Fitting an antibody to ribosomal protein uL23

A phenylalanine on one helix of uL23, a large ribosomal subunit protein from Onion yellows phytoplasma, offers a binder a broad, nonpolar surface to lean on. The site around it mixes isoleucines with charged lysines and glutamates, and the binder is an antibody Fv. Every structure and every effect on binding here is computed by a prediction model, and none is measured.

Target sequence: MNKYYDLVKAPIITELTNKLIERQNKYTFKVAKTANKVEIKKALESIFQVKVLSVNTRNVLPQFKRKGKFEGYTSGYKKAICKVAPGQKIEILANE

Starting antibody: VH: QVQLQESGPGLVKPSETLSLTCTVSGGSTAVYSASWIRQPPGKGLEWIGYILFPEFTRYNPSLKSRVTISVDTSKKQFSLKLSSVTAADTAVYYCARLEYPGNRLYPVIWGQGTMVTVSS VL: QSALTQPASVSGSPGQSITISCTGTSSDVGRYNSVSWYQQHPGKAPKFMIYDVSRRPSGVSNRFSGSKSGNTASLTISGLQAEDEADYYCSSRASRIRVAFGGGTKLTVL

Structure prediction before any mutation:
Amino acid sequence: MNKYYDLVKAPIITELTNKLIERQNKYTFKVAKTANKVEIKKALESIFQVKVLSVNTRNVLPQFKRKGKFEGYTSGYKKAICKVAPGQKIEILANE
Amino acid sequence: QVQLQESGPGLVKPSETLSLTCTVSGGSTAVYSASWIRQPPGKGLEWIGYILFPEFTRYNPSLKSRVTISVDTSKKQFSLKLSSVTAADTAVYYCARLEYPGNRLYPVIWGQGTMVTVSS
Amino acid sequence: QSALTQPASVSGSPGQSITISCTGTSSDVGRYNSVSWYQQHPGKAPKFMIYDVSRRPSGVSNRFSGSKSGNTASLTISGLQAEDEADYYCSSRASRIRVAFGGGTKLTVL
Repeated sequence: MNKYYDLVKAPIITELTNKLIERQNKYTFKVAKTANKVEIKKALESIFQVKVLSVNTRNVLPQFKRKGKFEGYTSGYKKAICKVAPGQKIEILANE
Repeated sequence: QVQLQESGPGLVKPSETLSLTCTVSGGSTAVYSASWIRQPPGKGLEWIGYILFPEFTRYNPSLKSRVTISVDTSKKQFSLKLSSVTAADTAVYYCARLEYPGNRLYPVIWGQGTMVTVSS
Repeated sequence: QSALTQPASVSGSPGQSITISCTGTSSDVGRYNSVSWYQQHPGKAPKFMIYDVSRRPSGVSNRFSGSKSGNTASLTISGLQAEDEADYYCSSRASRIRVAFGGGTKLTVL
């Protein structure tokens, strides 16, 4: 069953997402553009052995970027914000 | 039952890239998280790095500039590349599957290891 | 970053109990319950023996127990048997990124 790991690409770790973990127990992930909320919930519960209460998704569109003399577009992706049950943590992603 | 098997060249020349594959067999779960650990002859275990997702890796800072860990989920394979090797990189190389037996991630299932010698 | 300190060797007679220490700092041992222990027989891969300081995975004998006090974790083997002769490693997370192993302890059964 490779499907769940193909859906979740990476955690998104920023100052804002760290605040979501600390304040709301919500974890943010980059996921496959084709992933739906039910698949993402099942994937995270299987991977981390936690209960996921809700998943909110948003498409992040490609953005034009200039870096020195080079220009191009970022790859678009889907962002998933996942609330984990109270009393549970995804330890490796939480601030220490 | 999940099993891991390391494979790759047993001898690597100095300054070249060490390249190993860890093949996962058995089991039914979609967990493709792994750690690479090495053990120089007669010495202790040294963590190299881990991969939790295709785009999420973490490396030992002492090796970070030379190491790349990746996964091919369709082949159930993890890869280790260590560039610019020296005799100090001679070791048994293990892959280990990461699991959550409780609330924390640990290397629960280990491969048998493969010896890599760096020599001219 | 700090290495986890283990004695180089310990010994005991069959039937006795022995303890192997693993001393670190507040950040890798004292503050969190992330210590794990591994047994390695000569020529073999390490075997996962203890996690979260004191919990045993399925299939590990209850003769193996773990604890900690302050910045020192301990592995205790009761009812020592000849097959317990092996190298033992502790491990812990020193940070979100770094994993540390102790230097290893050779257990000799007399």

Numbering runs sequentially along each chain rather than by an antibody scheme. Antibody residues are labelled heavy or light, and all others are the target's.

At the start, heavy Phe53 in CDR-H2 rests against that phenylalanine, Phe48, in a patch that includes Val8, Ala10, Phe29 and Ile47. Heavy Leu52 and heavy Leu105 meet Ile92, while arginines in CDR-H3 and CDR-L3 reach toward the target's acidic tail. Each variant is built on the template, meaning the best design so far, and compared with it.

From what the model says, heavy p.Phe53Tyr with heavy p.Tyr100His likely diminishes binding sharply. Both original rings touch Phe48, but the variant cannot be placed reliably, so its contacts are unknown. Extra polarity beside a greasy patch is a plausible cost of either swap.

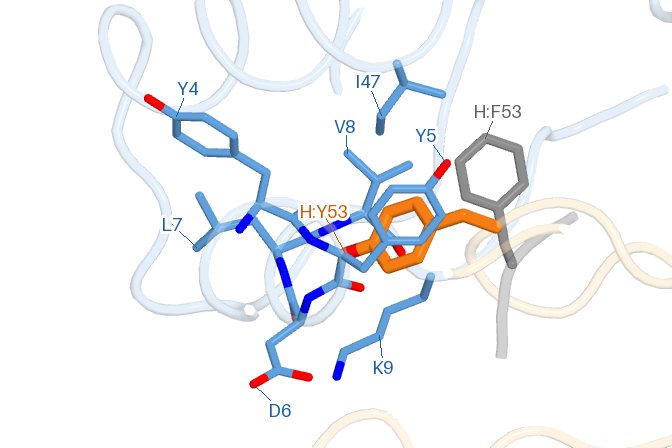
Heavy p.Phe53Tyr laid onto the template's pose, with the old side chain gray, the new one orange, and target residues including Val8, Lys9 and Ile47 blue. Only one of the repeated predictions is pictured each time, with dashes for its possible hydrogen bonds; the text goes by what most predictions agree on, which may be fewer bonds.

Computationally, heavy p.Ser33Trp with heavy p.Glu55Ala binds less favorably than the template. The tryptophan reaches Tyr5, Ile47 and Phe48, where serine only grazed Tyr5. However, alanine gives up the glutamate's salt bridge to Lys30 and its backbone hydrogen bond with Lys9, and the antibody shifts. The added bulk may displace it, or the lost polar links may have held it in register.

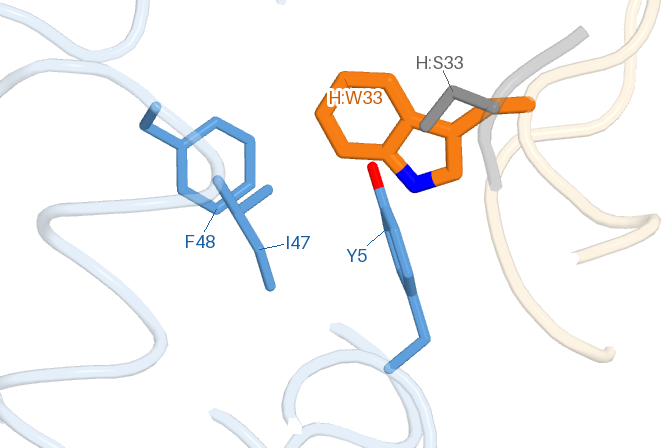
Heavy p.Ser33Trp beside target Tyr5, Ile47 and Phe48.

Carrying heavy p.Pro54Phe and light p.Tyr32Leu, the predicted complex appears far less stable. Neither original residue makes much contact, and no dependable pose emerges, so contacts offer little explanation. Proline restricts the backbone and may help shape CDR-H2.

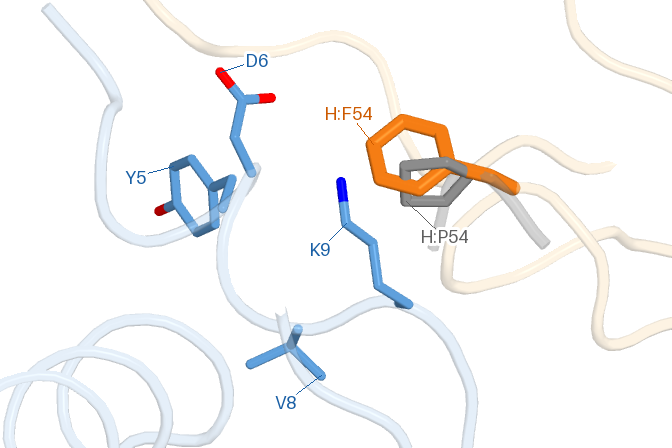
Heavy p.Pro54Phe near target Tyr5, Val8 and Lys9.

With heavy p.Arg104Phe and light p.Arg96Phe, the antibody likely ranks below the template. The heavy swap keeps contact with Glu91 but loses the salt bridge. The light swap trades a hydrogen bond to Asn95 for packing against Glu91 and Ile92. Nonpolar rings probably complement this acidic stretch poorly.

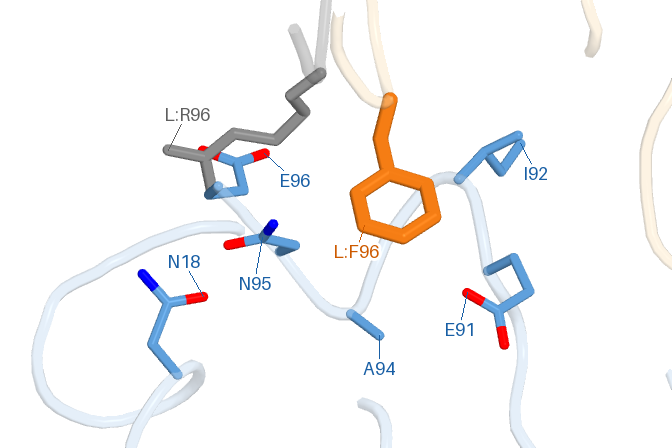
Light p.Arg96Phe with target Glu91, Ile92 and Asn95.

The model suggests that heavy p.Leu52Val with light p.Arg93Gln leaves binding about the same. The shorter valine draws back from Ile92, and glutamine loses the salt bridge to Glu96. New contacts may compensate, as heavy Tyr100 meets Ile90 and light Arg96 meets Ile13 and Glu96. The starting antibody remains the template.

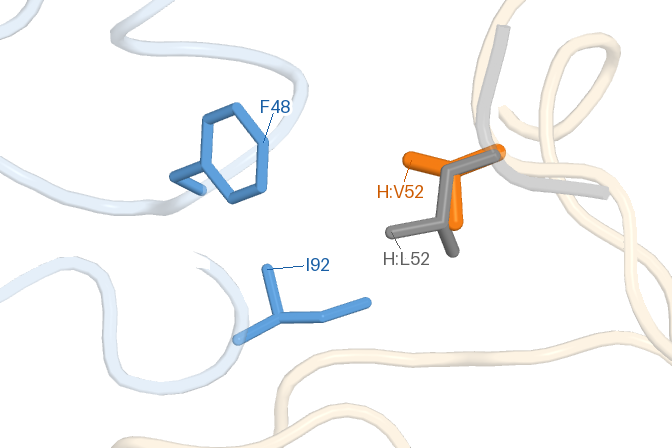
Heavy p.Leu52Val beside target Phe48 and Ile92.

Computationally, heavy p.Phe56Tyr with heavy p.Arg104Lys binds more favorably, and this variant becomes the template. Tyrosine keeps the ring against Pro11 while exchanging Ile13 for Leu93. Lysine still touches Glu91, without a salt bridge. The ring's new seating could explain the gain, though the swaps are not separated.

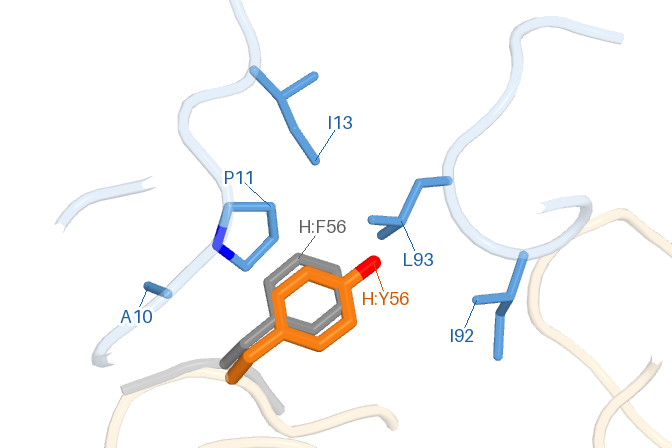
Heavy p.Phe56Tyr with target Pro11, Ile13 and Leu93.

Carrying heavy p.Tyr32Asn and light p.Ser95Gly, the modelled complex appears about as stable as the template. Asparagine preserves the packing against Tyr5, and glycine loses only a glancing touch on Glu96. Links appear elsewhere, including a salt bridge from light Arg93 to Glu91, without a net benefit. The pair is set aside.

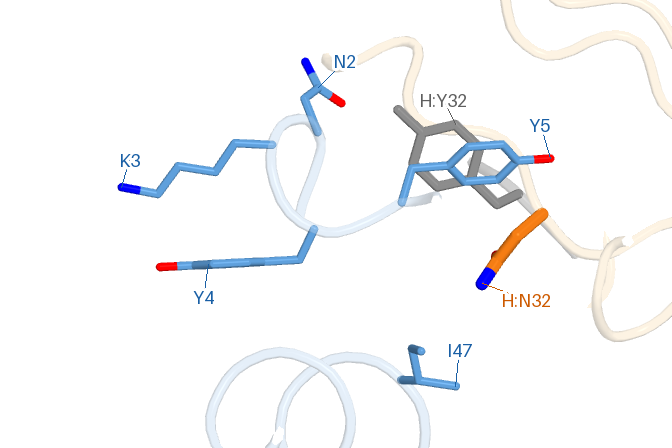
Heavy p.Tyr32Asn near target Asn2, Tyr5 and Ile47.

With heavy p.Tyr32Asn and heavy p.Lys104Ser, the antibody is predicted to rank above the template, and both swaps carry forward. This time the asparagine's amide hydrogen-bonds to the backbone of Tyr5, while serine lets go of Glu91. Heavy Leu52 moves from Ile92 to Phe48, and heavy Tyr100 picks up Ile92 as heavy Tyr50 leaves it. Since the same asparagine brought no gain with its previous partner, the benefit may lie in this wider resettling.

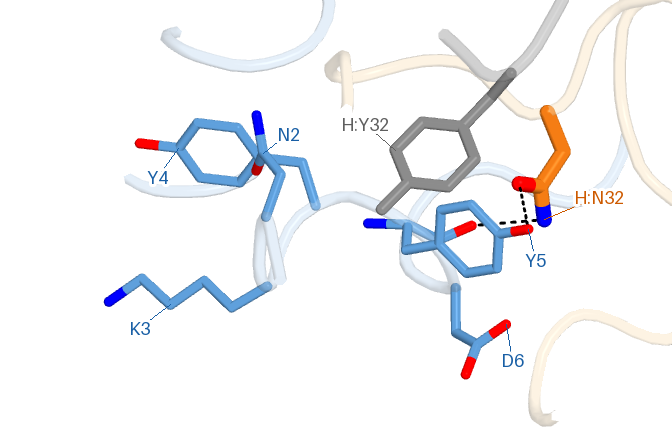
Heavy p.Tyr32Asn along the target stretch from Asn2 to Asp6.

From what the model says, heavy p.Asn32Ile with light p.Arg96Gly likely diminishes binding. Isoleucine still touches Tyr5, but its side chain cannot form the hydrogen bond. Glycine abandons the arginine's contacts with Ile92, Ala94 and Glu96. Either loss could be responsible.

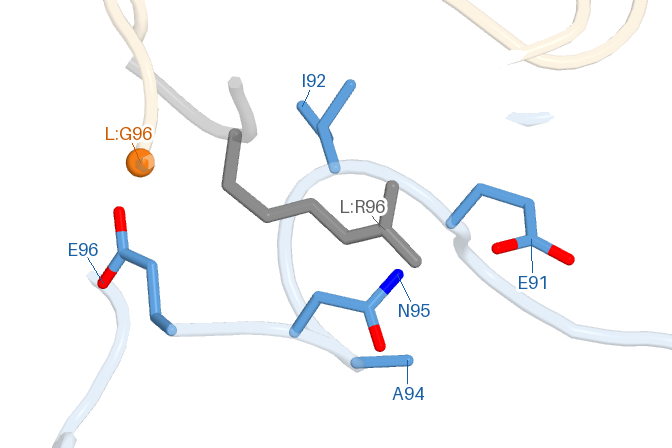
Light p.Arg96Gly with target Ile92, Ala94 and Glu96.

Computationally, heavy p.Phe53Leu with heavy p.Ser104Arg binds more favorably, giving a new template. Leucine covers the same hydrophobic patch apart from Pro11, so an aromatic ring seems unnecessary there. Arginine restores contact with Glu91, which also gains a salt bridge from light Arg93, although heavy Tyr100 loses its hold on Glu91 and Ile92. A better fit in the patch and more positive charge near the tail are both plausible contributors.

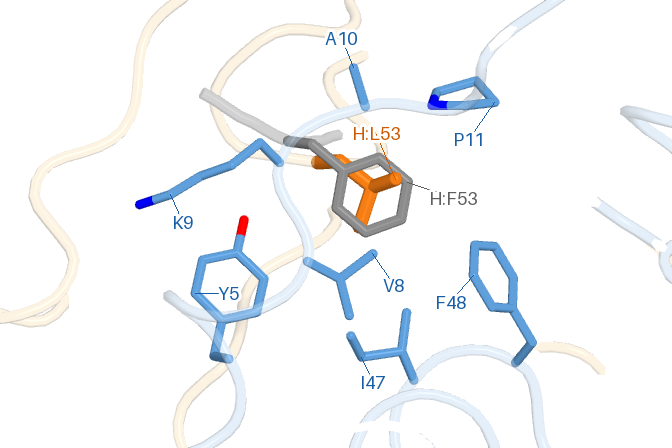
Heavy p.Phe53Leu among target Val8, Ala10, Ile47 and Phe48.

Carrying heavy p.Tyr56Phe and light p.Arg96Gly, the predicted complex appears less stable. Without its hydroxyl, the ring keeps Pro11, Ile13 and Leu93 but loses Ala10. Glycine no longer reaches Glu96, and heavy Leu105 slips off Ile92, so the cost may be spread across the site.

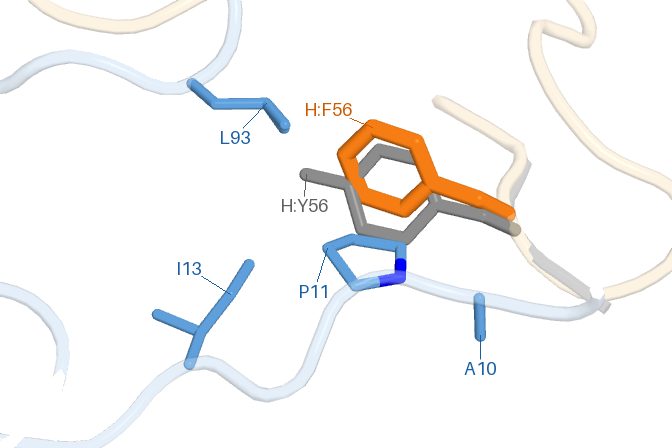
Heavy p.Tyr56Phe beside target Ala10, Pro11, Ile13 and Leu93.

With heavy p.Ala30Pro and heavy p.Tyr56Phe, the antibody likely ranks below the template. Proline touches Met1 just as alanine does, while the ring again loses Ala10 and heavy Leu105 again leaves Ile92. The repetition suggests that the tyrosine's hydroxyl matters, though neither variant removes it alone.

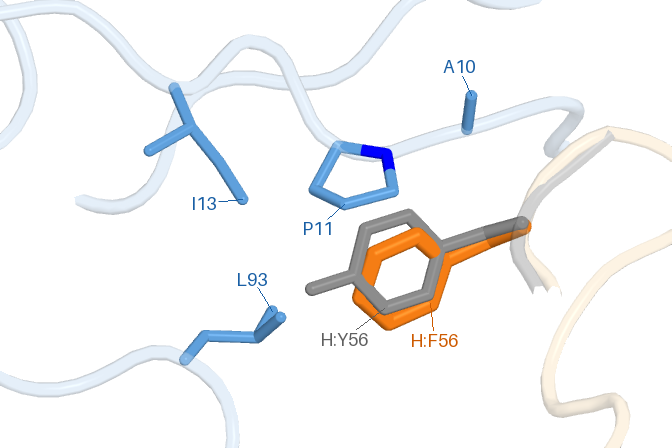
Target Ala10, Pro11, Ile13 and Leu93 around heavy p.Tyr56Phe.

According to the model, heavy p.Pro54Ser with heavy p.Pro101Ile likely weakens binding greatly. In the template, the first proline lies against Tyr5 and Lys9, and the second just brushes Gln49. The variant's placement is too uncertain to read. Loosening CDR-H2 and CDR-H3 together could disturb the neighboring side chains that grip the target.

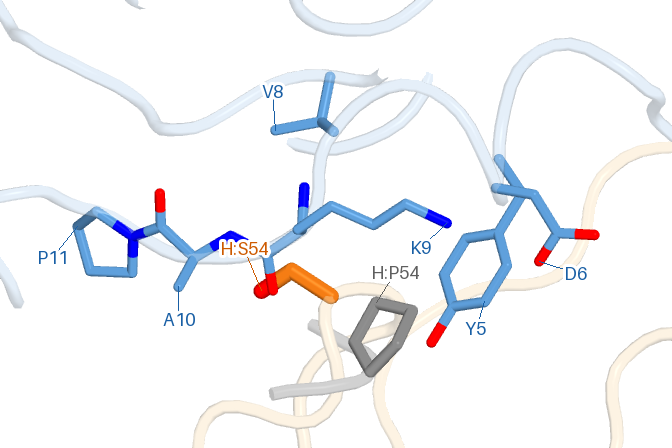
Heavy p.Pro54Ser laid onto the template's pose near target Tyr5 and Lys9.

Computationally, heavy p.Tyr100Ala with light p.Tyr32Phe binds less favorably. Alanine still touches Gln49 but loses the backbone hydrogen bond to it, along with the ring's packing against Ile47 and Phe48. Light Phe32 now meets Glu96 and heavy Leu105 reaches Phe48, apparently too little to replace the missing ring.

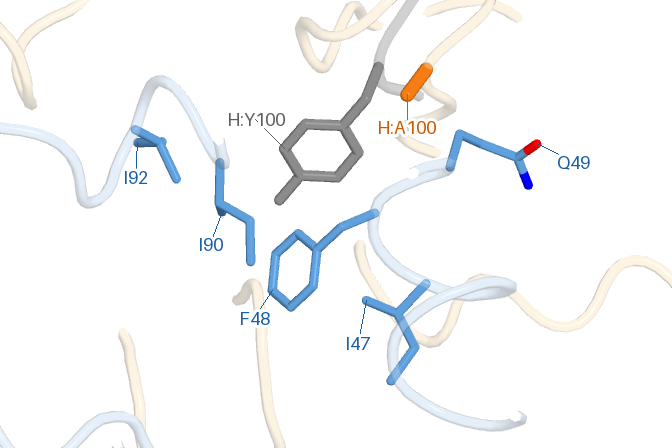
Heavy p.Tyr100Ala with target Ile47, Phe48 and Gln49.

Carrying heavy p.Tyr56Trp and heavy p.Glu99Arg, the modelled complex appears far less stable. Tryptophan keeps Ala10 and Pro11 but loses Ile13 and Leu93, and both heavy Leu105 and light Arg93 leave Ile92. The larger ring may fit poorly. Heavy position 99 hardly meets the target with either side chain, but reversing its charge could unsettle CDR-H3.

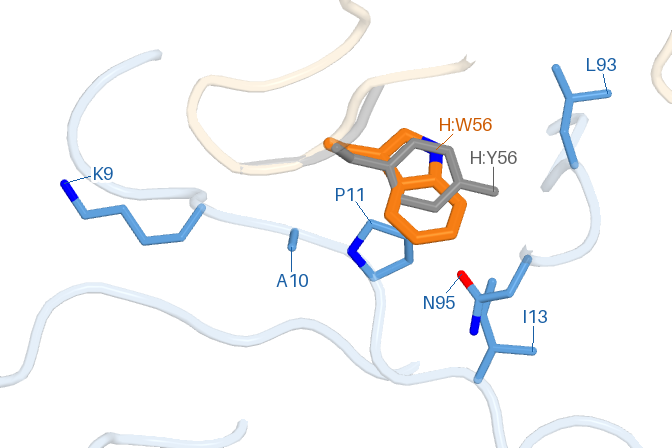
Heavy p.Tyr56Trp near target Ala10, Pro11, Ile13 and Leu93.

With heavy p.Pro54Ala and light p.Arg96Val, the antibody likely ranks far below the template. Valine keeps contact with Glu96, but alanine loses Tyr5 and only skims Lys9. The antibody shifts, breaking the hydrogen bond from heavy Thr73 to Asp6 and pulling heavy Tyr56 off Leu93. New polar links from heavy Asn32 and heavy Arg104 do not rescue it, which is consistent with the proline bracing its loop.

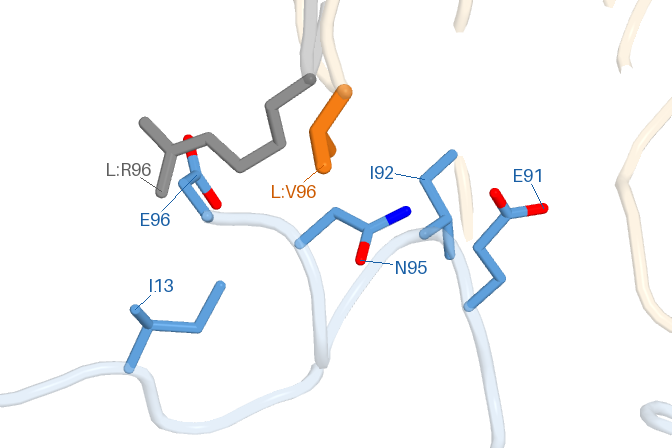
Light p.Arg96Val beside target Ile92, Asn95 and Glu96.

From what the model says, heavy p.Leu53Ala with heavy p.Leu105Phe likely diminishes binding severely. No trustworthy pose remains to inspect. Alanine is probably too small to cover the patch around Phe48, and phenylalanine may crowd Ile92 where leucine fitted.

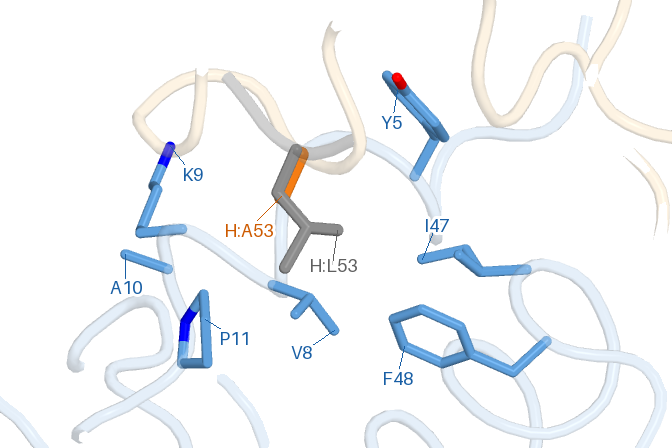
Heavy p.Leu53Ala among target Val8, Ala10, Ile47 and Phe48.

The best design overall is the template produced by heavy p.Phe53Leu and heavy p.Ser104Arg. It is predicted to rank far above the start, with a confidently modelled interface. Its net swaps are heavy p.Tyr32Asn, heavy p.Phe53Leu and heavy p.Phe56Tyr, since heavy position 104 has returned to arginine.

Final antibody: VH: QVQLQESGPGLVKPSETLSLTCTVSGGSTAVNSASWIRQPPGKGLEWIGYILLPEYTRYNPSLKSRVTISVDTSKKQFSLKLSSVTAADTAVYYCARLEYPGNRLYPVIWGQGTMVTVSS VL: QSALTQPASVSGSPGQSITISCTGTSSDVGRYNSVSWYQQHPGKAPKFMIYDVSRRPSGVSNRFSGSKSGNTASLTISGLQAEDEADYYCSSRASRIRVAFGGGTKLTVL

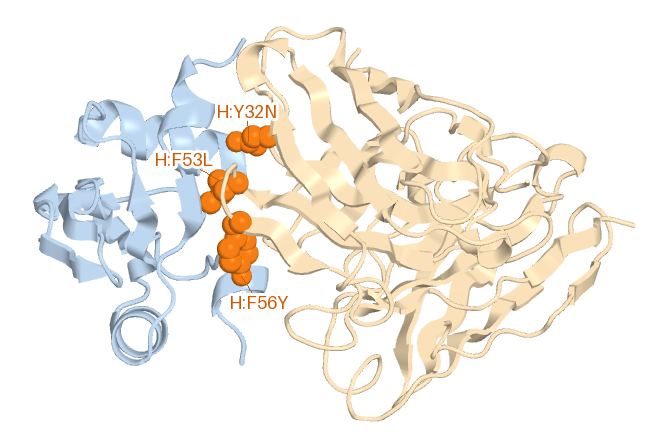
The final complex, with the target pale blue, the antibody pale orange, and side chains that differ from the start as orange spheres.

Against this target, the predictions favor an interface centered on CDR-H2. Heavy position 53 wants a substantial nonpolar side chain, such as leucine, for the patch around Phe48, and heavy position 56 does best with tyrosine against Ala10, Pro11, Ile13 and Leu93. Between them, heavy Pro54 probably holds the loop's shape, while heavy Glu55 pairs with Lys30 and the backbone of Lys9.

Around that core, the predictions favor a ring at heavy position 100 for Ile47 and Phe48, leucine at heavy position 105 for Ile92, and a polar residue such as asparagine at heavy position 32 beside Tyr5. Arginine at light position 96 appears to suit the acidic tail, whereas heavy position 104 and light position 93 tolerate other polar residues. Because every swap comes paired with another, the warnings are inferences: avoid replacing heavy Pro54, cutting the hydrophobic anchors down to alanine, forcing in tryptophans, or stripping the arginines that face the tail in favor of glycine or nonpolar side chains.